# A two-helix minibinder against a Chroococcales ATPase domain

The target was a histidine kinase/HSP90-like ATPase domain-containing protein from Chroococcales, possibly represented here by a single domain.

Target sequence: MPSEVLNSPSFPLQFHLQVRTELAALIPVLQWFESHGCPFLPESVLWQCKVALAEGFTNTVRYAHKNLPPTTPIDLELTFSSHSLEIKIWDQGQPFDLQAKLNSPQQDPVAPLEMESDRGLLLMRSLTDTLQYIRTGEGRNCLILQKSF

Its site was mostly helical. Hydrophobic target residues, including L23, I27, L30, W47, V51 and L123, lay among charged ones such as E34, E43, K50, E55, E116 and R119.

Starting binder: MKAEELIEIFIYFFNHYFELFGDLMEDPEIDEEKKEKEYKALFYLFNDLFKSFKKSFKEIKEEEKKQ

The 67-residue binder placed its first helix against target W47, E55, R119 and L123, and its second along a surface running from target L23 to E43. All structures and binding outcomes below were computed, and none was measured in the laboratory. Each variant was made from, and compared with, the best design so far.

## The L23 patch and the two binder helices

The L24->V variant showed greatly improved predicted binding and was carried forward. Binder L24 had made no lasting contact, and valine only grazed target L23 and R62. Elsewhere, binder A41, Y44 and L45 gained packing against target I27, Q31 and L30, respectively. The smaller residue may have let the second helix settle more closely.

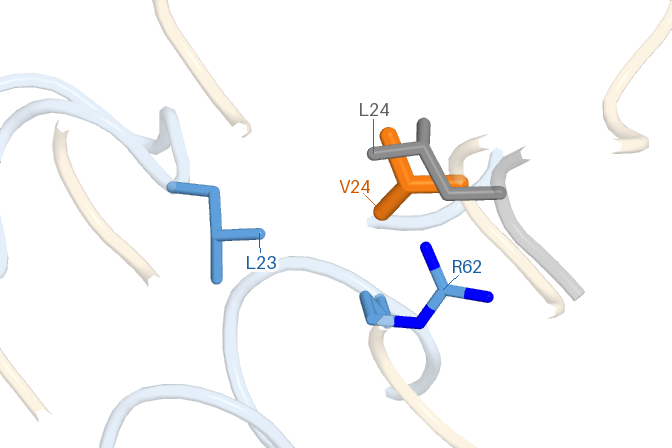
L24->V near target L23 and R62, with the old side chain in gray, the new one in orange and target residues in blue. These views use one predicted model apiece and draw its polar contacts as dashes; the text follows the consensus of the predictions, so the two can differ.

Variant I9->W/Y12->M/H16->Q/A41->I behaved as a severely compromised binder in the prediction. Binder H16 had hydrogen-bonded to target E55 and the E116 backbone, whereas glutamine only packed against R119. Binder M12 lost target R119, W9 exchanged target W47 for Q48, and I41 exchanged target I27 for L23. The lost hydrogen bonds were a plausible cause, although no edit was isolated.

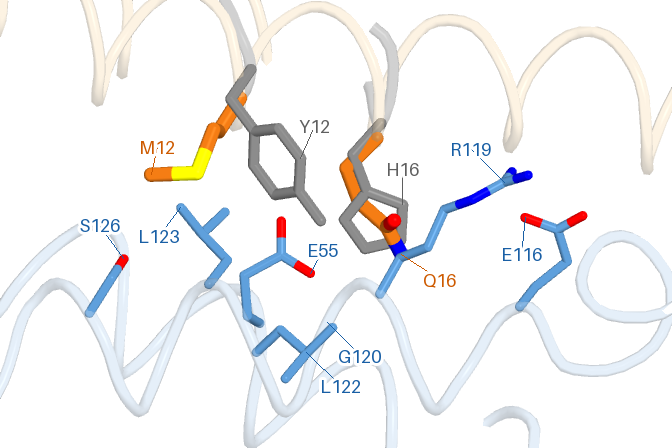
H16->Q and Y12->M beside target E55, E116, R119 and L123.

The binder with E38->K/L42->M/E59->M was predicted to underperform the best design so far by a wide margin. Binder E38 and L42 had rested on target L23, while E59 had hydrogen-bonded to the backbone of target E43 and S44. The variant could not be placed reliably on the target, so its contacts offered no explanation.

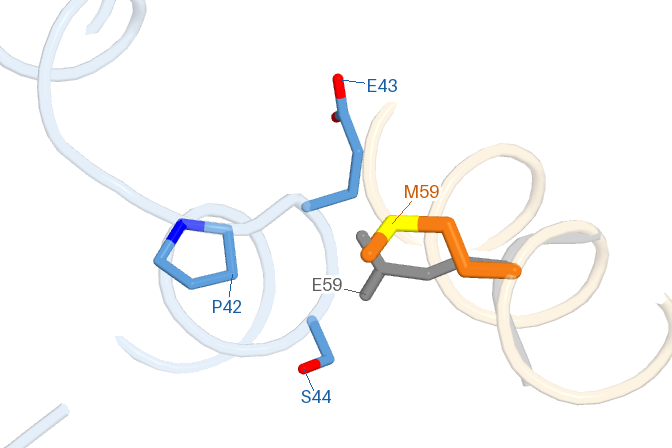
E59->M near target P42, E43 and S44, with the variant laid onto the earlier design's pose.

The pair L45->V/S52->G was computed to enhance affinity, and both edits were kept. Binder position 45 retained target L30 and exchanged A54 for L26. Binder S52 had packed on target W47 and hydrogen-bonded to K50, whereas glycine only brushed W47. Less bulk on this helix face may have allowed a better fit, but the two contributions could not be separated.

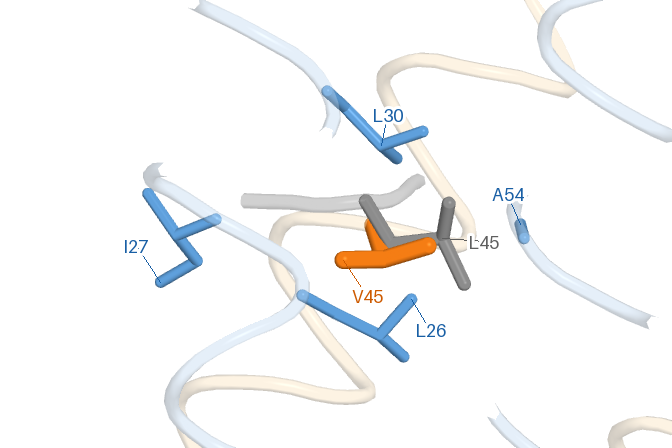
L45->V among target L26, I27, L30 and A54.

Following L6->R/F13->P/E19->D, the modelled complex showed strongly impaired binding. Binder R6 lost the leucine's faint contact with target W47, and D19 put a negative charge near target E116. Binder P13 still touched target L123, but proline lacks a backbone amide hydrogen and may have distorted the first helix.

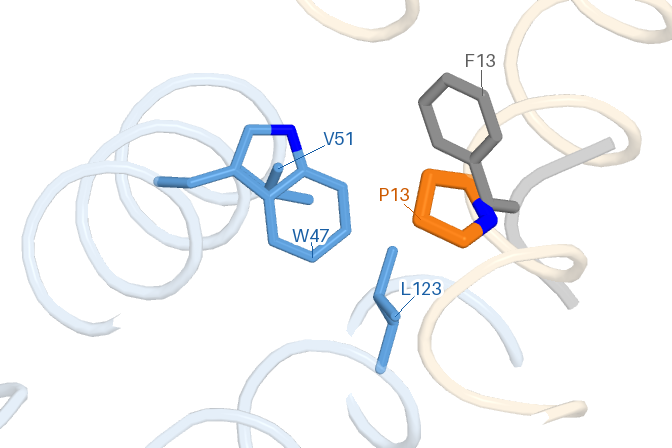
F13->P beside target W47, V51 and L123.

The A41->V variant showed essentially unchanged predicted binding and was not retained. Valine preserved the binder's contacts with target A24 and I27 and added L23, while binder L20 lost target R62. This hydrophobic patch apparently had room for a small branched side chain without rewarding it.

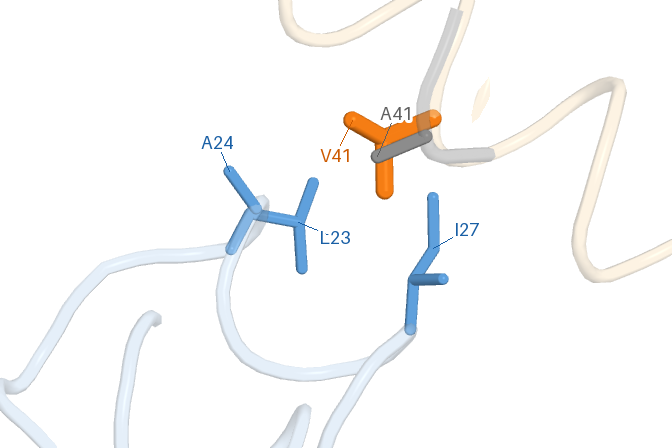
A41->V against target L23, A24 and I27.

## The polar margins and the W47 surface

Variant Y17->R behaved in the prediction much like the best design so far, which stayed in place. The binder's tyrosine had hydrogen-bonded to target E55. Arginine formed a salt bridge there and a hydrogen bond to target T58, but binder H16 lost its packing on E55. Complementary charge brought no net gain, perhaps because exposed salt bridges compete with water.

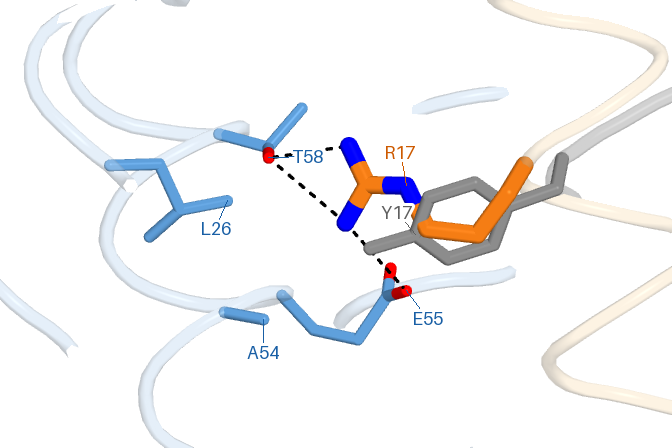
Y17->R near target E55 and T58.

The binder with L42->A/E59->D was predicted to underperform the best design so far. Binder A42 no longer reached target L23, and D59, like the glutamate before it, sat near the similarly charged target E43. The binder also shifted on the target. Lost hydrophobic cover for L23 was a reasonable, though untested, explanation.

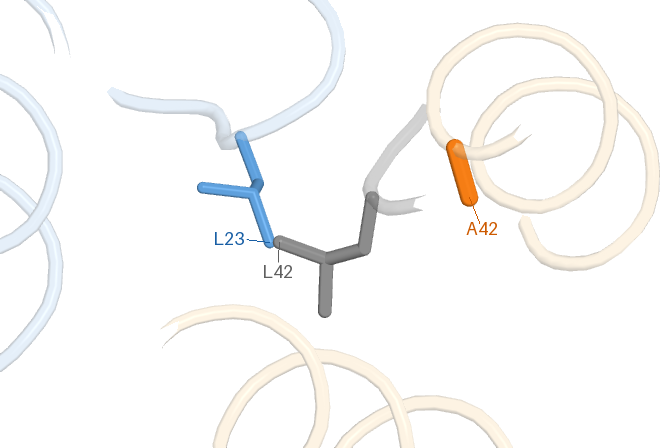
L42->A beside target L23.

The combination I9->M/L20->Y/L49->Q was computed to reduce affinity sharply. Binder L49 had packed on target K50 and V51, while glutamine lost K50 and hydrogen-bonded to W47. Binder Y20 gave up target T58 and E116 and gained L23, and M9 traded target S126 for W47 and L123. The binder moved, and a polar amide in the hydrophobic centre may have cost more than its hydrogen bonding returned.

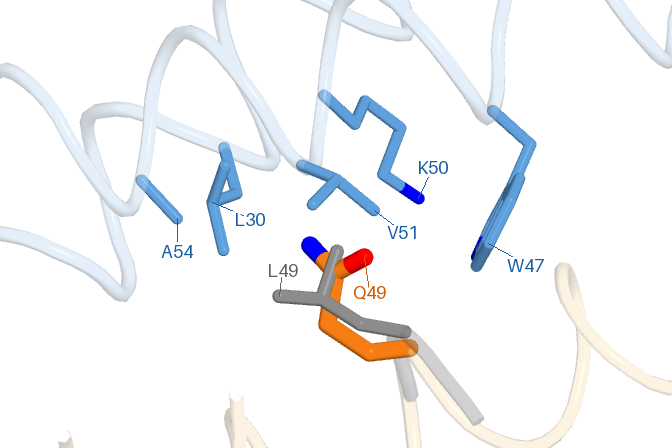
L49->Q among target W47, K50 and V51.

Following K40->A/K55->R, the modelled complex showed about the same binding, and neither edit was adopted. Binder position 40 had no persistent target contact with either residue. At binder position 55, arginine reproduced lysine's packing and salt bridge with target E43, as expected when the positive charge is conserved.

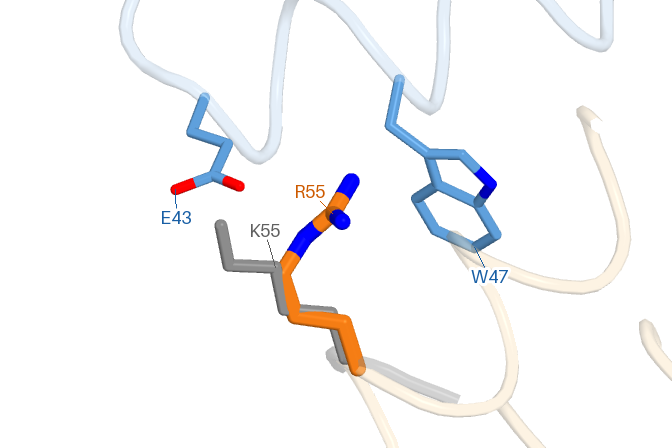
K55->R near target E43 and W47.

The F53->L variant showed greatly reduced predicted binding. Binder F53 had packed against target W47, whereas leucine touched V51 instead. Because this edit stood alone, it tied the loss directly to that position. A broad aromatic ring probably complemented the tryptophan's indole in a way that a shorter aliphatic chain could not.

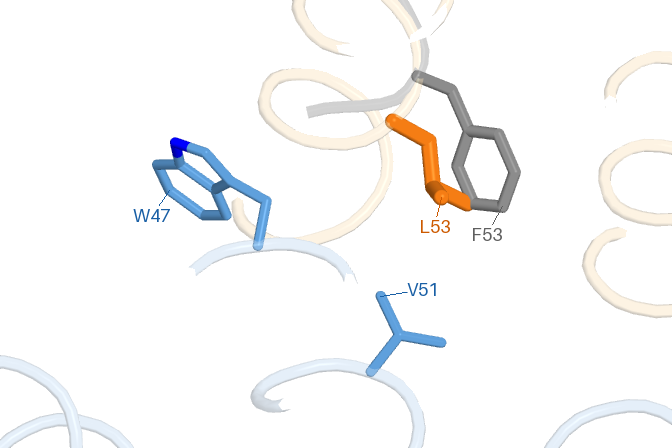
F53->L beside target W47 and V51.

Variant E59->M was predicted to be roughly equivalent to the best design so far and was set aside. Methionine removed the like-charge pairing of binder E59 with target E43 but made no stable contact of its own. This suggested that E38->K or L42->M had contributed to the earlier triple variant's decline, although the parent design differed.

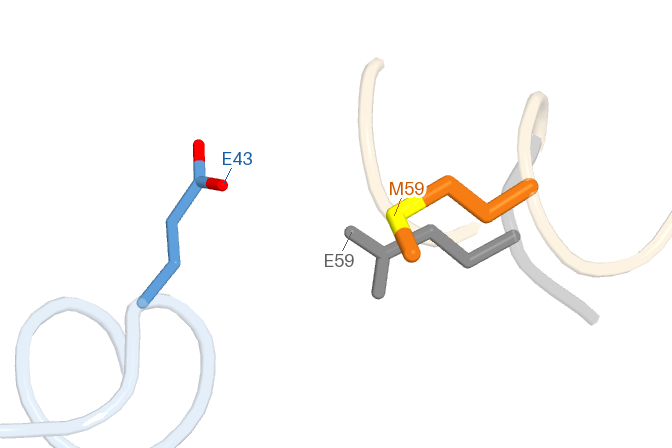
E59->M beside target E43.

The binder with I11->Y/L20->H/F53->I was predicted to fall far short of the best design so far, and no dependable binding arrangement emerged. Binder I11 had lain clear of the target, L20 had packed on target T58, R62 and E116, and F53 had covered target W47. Given the leucine result at position 53, losing that ring might alone have sufficed.

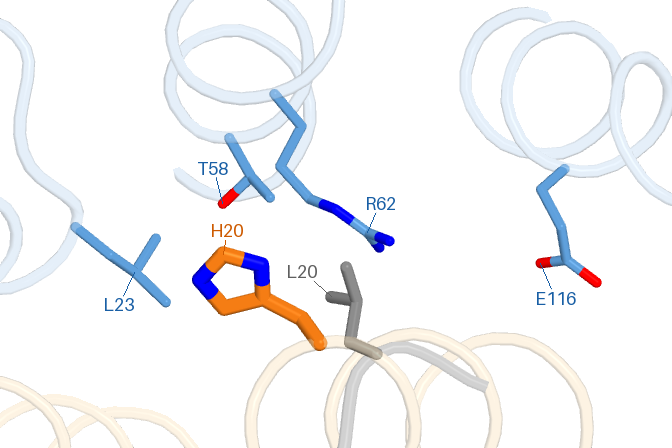
L20->H near target L23, T58, R62 and E116.

## The hydrophobic centre and the E43 edge

The set F13->L/E38->D/A41->V was computed to enhance affinity and was carried forward. Binder L13 kept target L123 and added V51, consistent with a flexible aliphatic chain fitting between them. Binder D38 remained on target L23, which V41 now also touched. Since A41->V alone had been neutral on the same parent, the gain presumably required at least one of the other edits.

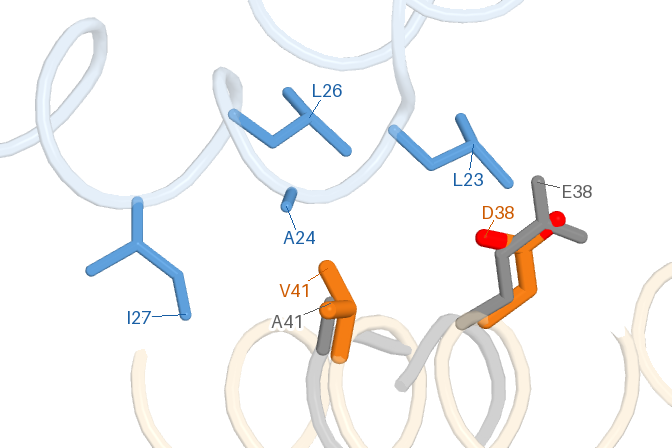
A41->V and E38->D beside target L23, A24 and I27.

Following D23->E/D48->E/G52->V/K55->V, the complex showed severely impaired predicted binding and could not be modelled with confidence. Binder D23 and D48 had formed salt bridges with target R119 and K50, respectively, while K55 had packed on target E43. Longer acids might have disturbed those bridges, or valine at binder position 52 might have crowded target W47, but the cause remained unresolved.

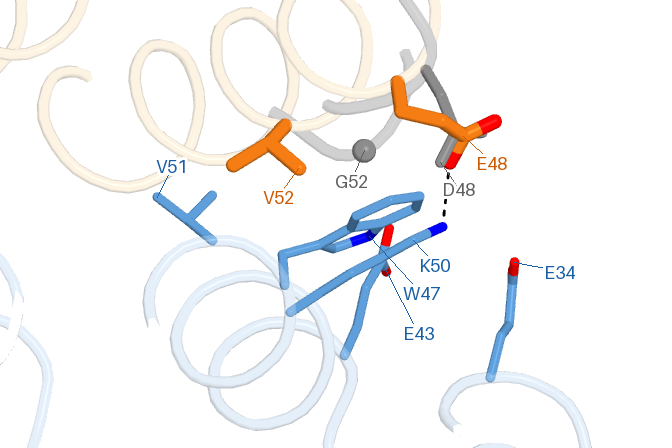
D48->E and G52->V near target E34, E43, W47 and K50.

The F14->A/N15->A/K55->R/S56->G variant showed improved predicted binding and became the best design so far. Binder positions 14 and 15 stayed out of contact. Binder R55 formed salt bridges with target E34 and E43, and G56 lightly touched target E43 and S44, where serine had packed on S44. K55->R had earlier been neutral alongside K40->A, so it could not simply be credited. Closer approach at the glycine, or alanine's preference for helices, may have helped.

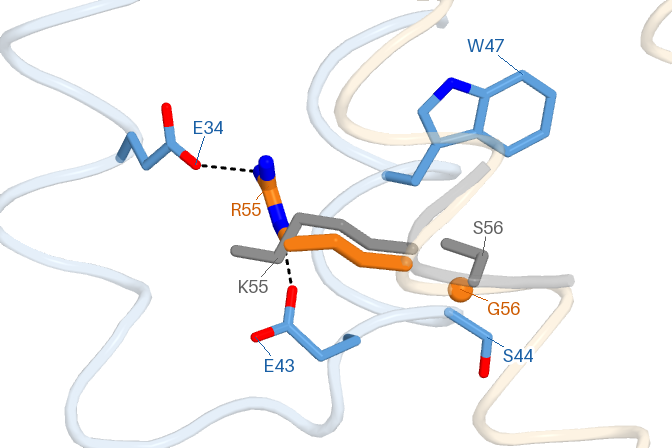
K55->R and S56->G near target E34, E43, S44 and W47.

Variant E59->R behaved as a compromised binder in the prediction. In this parent, binder E59 packed on target P42 and E43 and hydrogen-bonded to the E43 and S44 backbone and to the S44 side chain. Arginine replaced that network with a salt bridge to E43, apparently a poor exchange. The network had been absent from the parent in which E59->M alone was neutral, which could explain the difference.

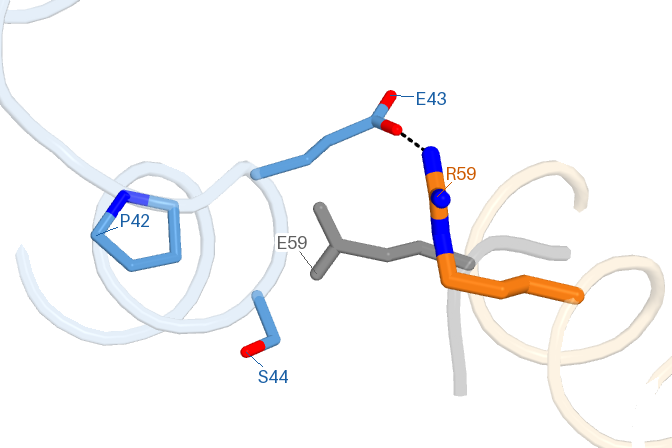
E59->R beside target P42, E43 and S44.

## What the target wants from a binder

The best design overall carried F13->L/F14->A/N15->A/L24->V/E38->D/A41->V/L45->V/S52->G/K55->R/S56->G. Its interface was modelled with confidence, and its predicted binding far exceeded that of the starting design.

Final binder: MKAEELIEIFIYLAAHYFELFGDVMEDPEIDEEKKEKDYKVLFYVFNDLFKGFKRGFKEIKEEEKKQ

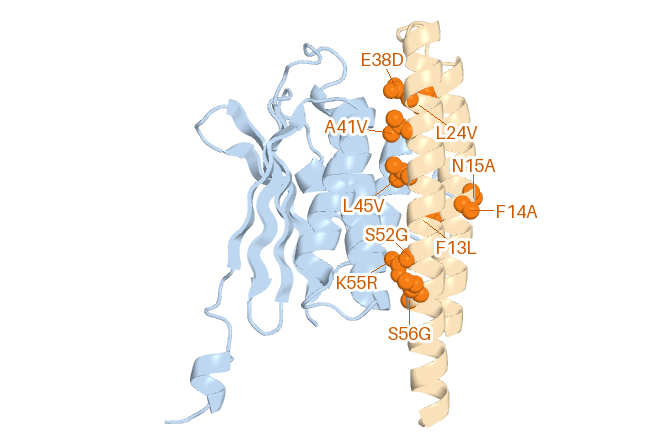
The final complex, with the target in pale blue, the binder in pale orange and side chains that differ from the start as orange spheres.

The predictions favored a hydrophobic centre around target W47, V51 and L123, met by an aromatic ring at binder position 53 and aliphatic residues at 9, 13 and 49. At target L23, L26, I27 and L30, they favored compact valines at binder 41 and 45 with leucine retained at 42. Valine at binder 24 gave the clearest individual gain, and glycines at 52 and 56 appeared in improved combinations.

Around the rim, the favored design paired binder H16 with target E55 and R119, D23 with target R119, and D48 with target K50. Binder R55 faced target E34 and E43, while binder E59 accepted hydrogen bonds from the backbone of target E43 and S44.

The predictions argued most directly against replacing binder F53 with leucine or E59 with arginine. Evidence from combined edits also discouraged proline within the first helix, a polar residue at 49, alanine at 42 and added bulk at 52. Overall, they favored close fit and preserved hydrogen bonds over salt bridges added on the basis of charge alone.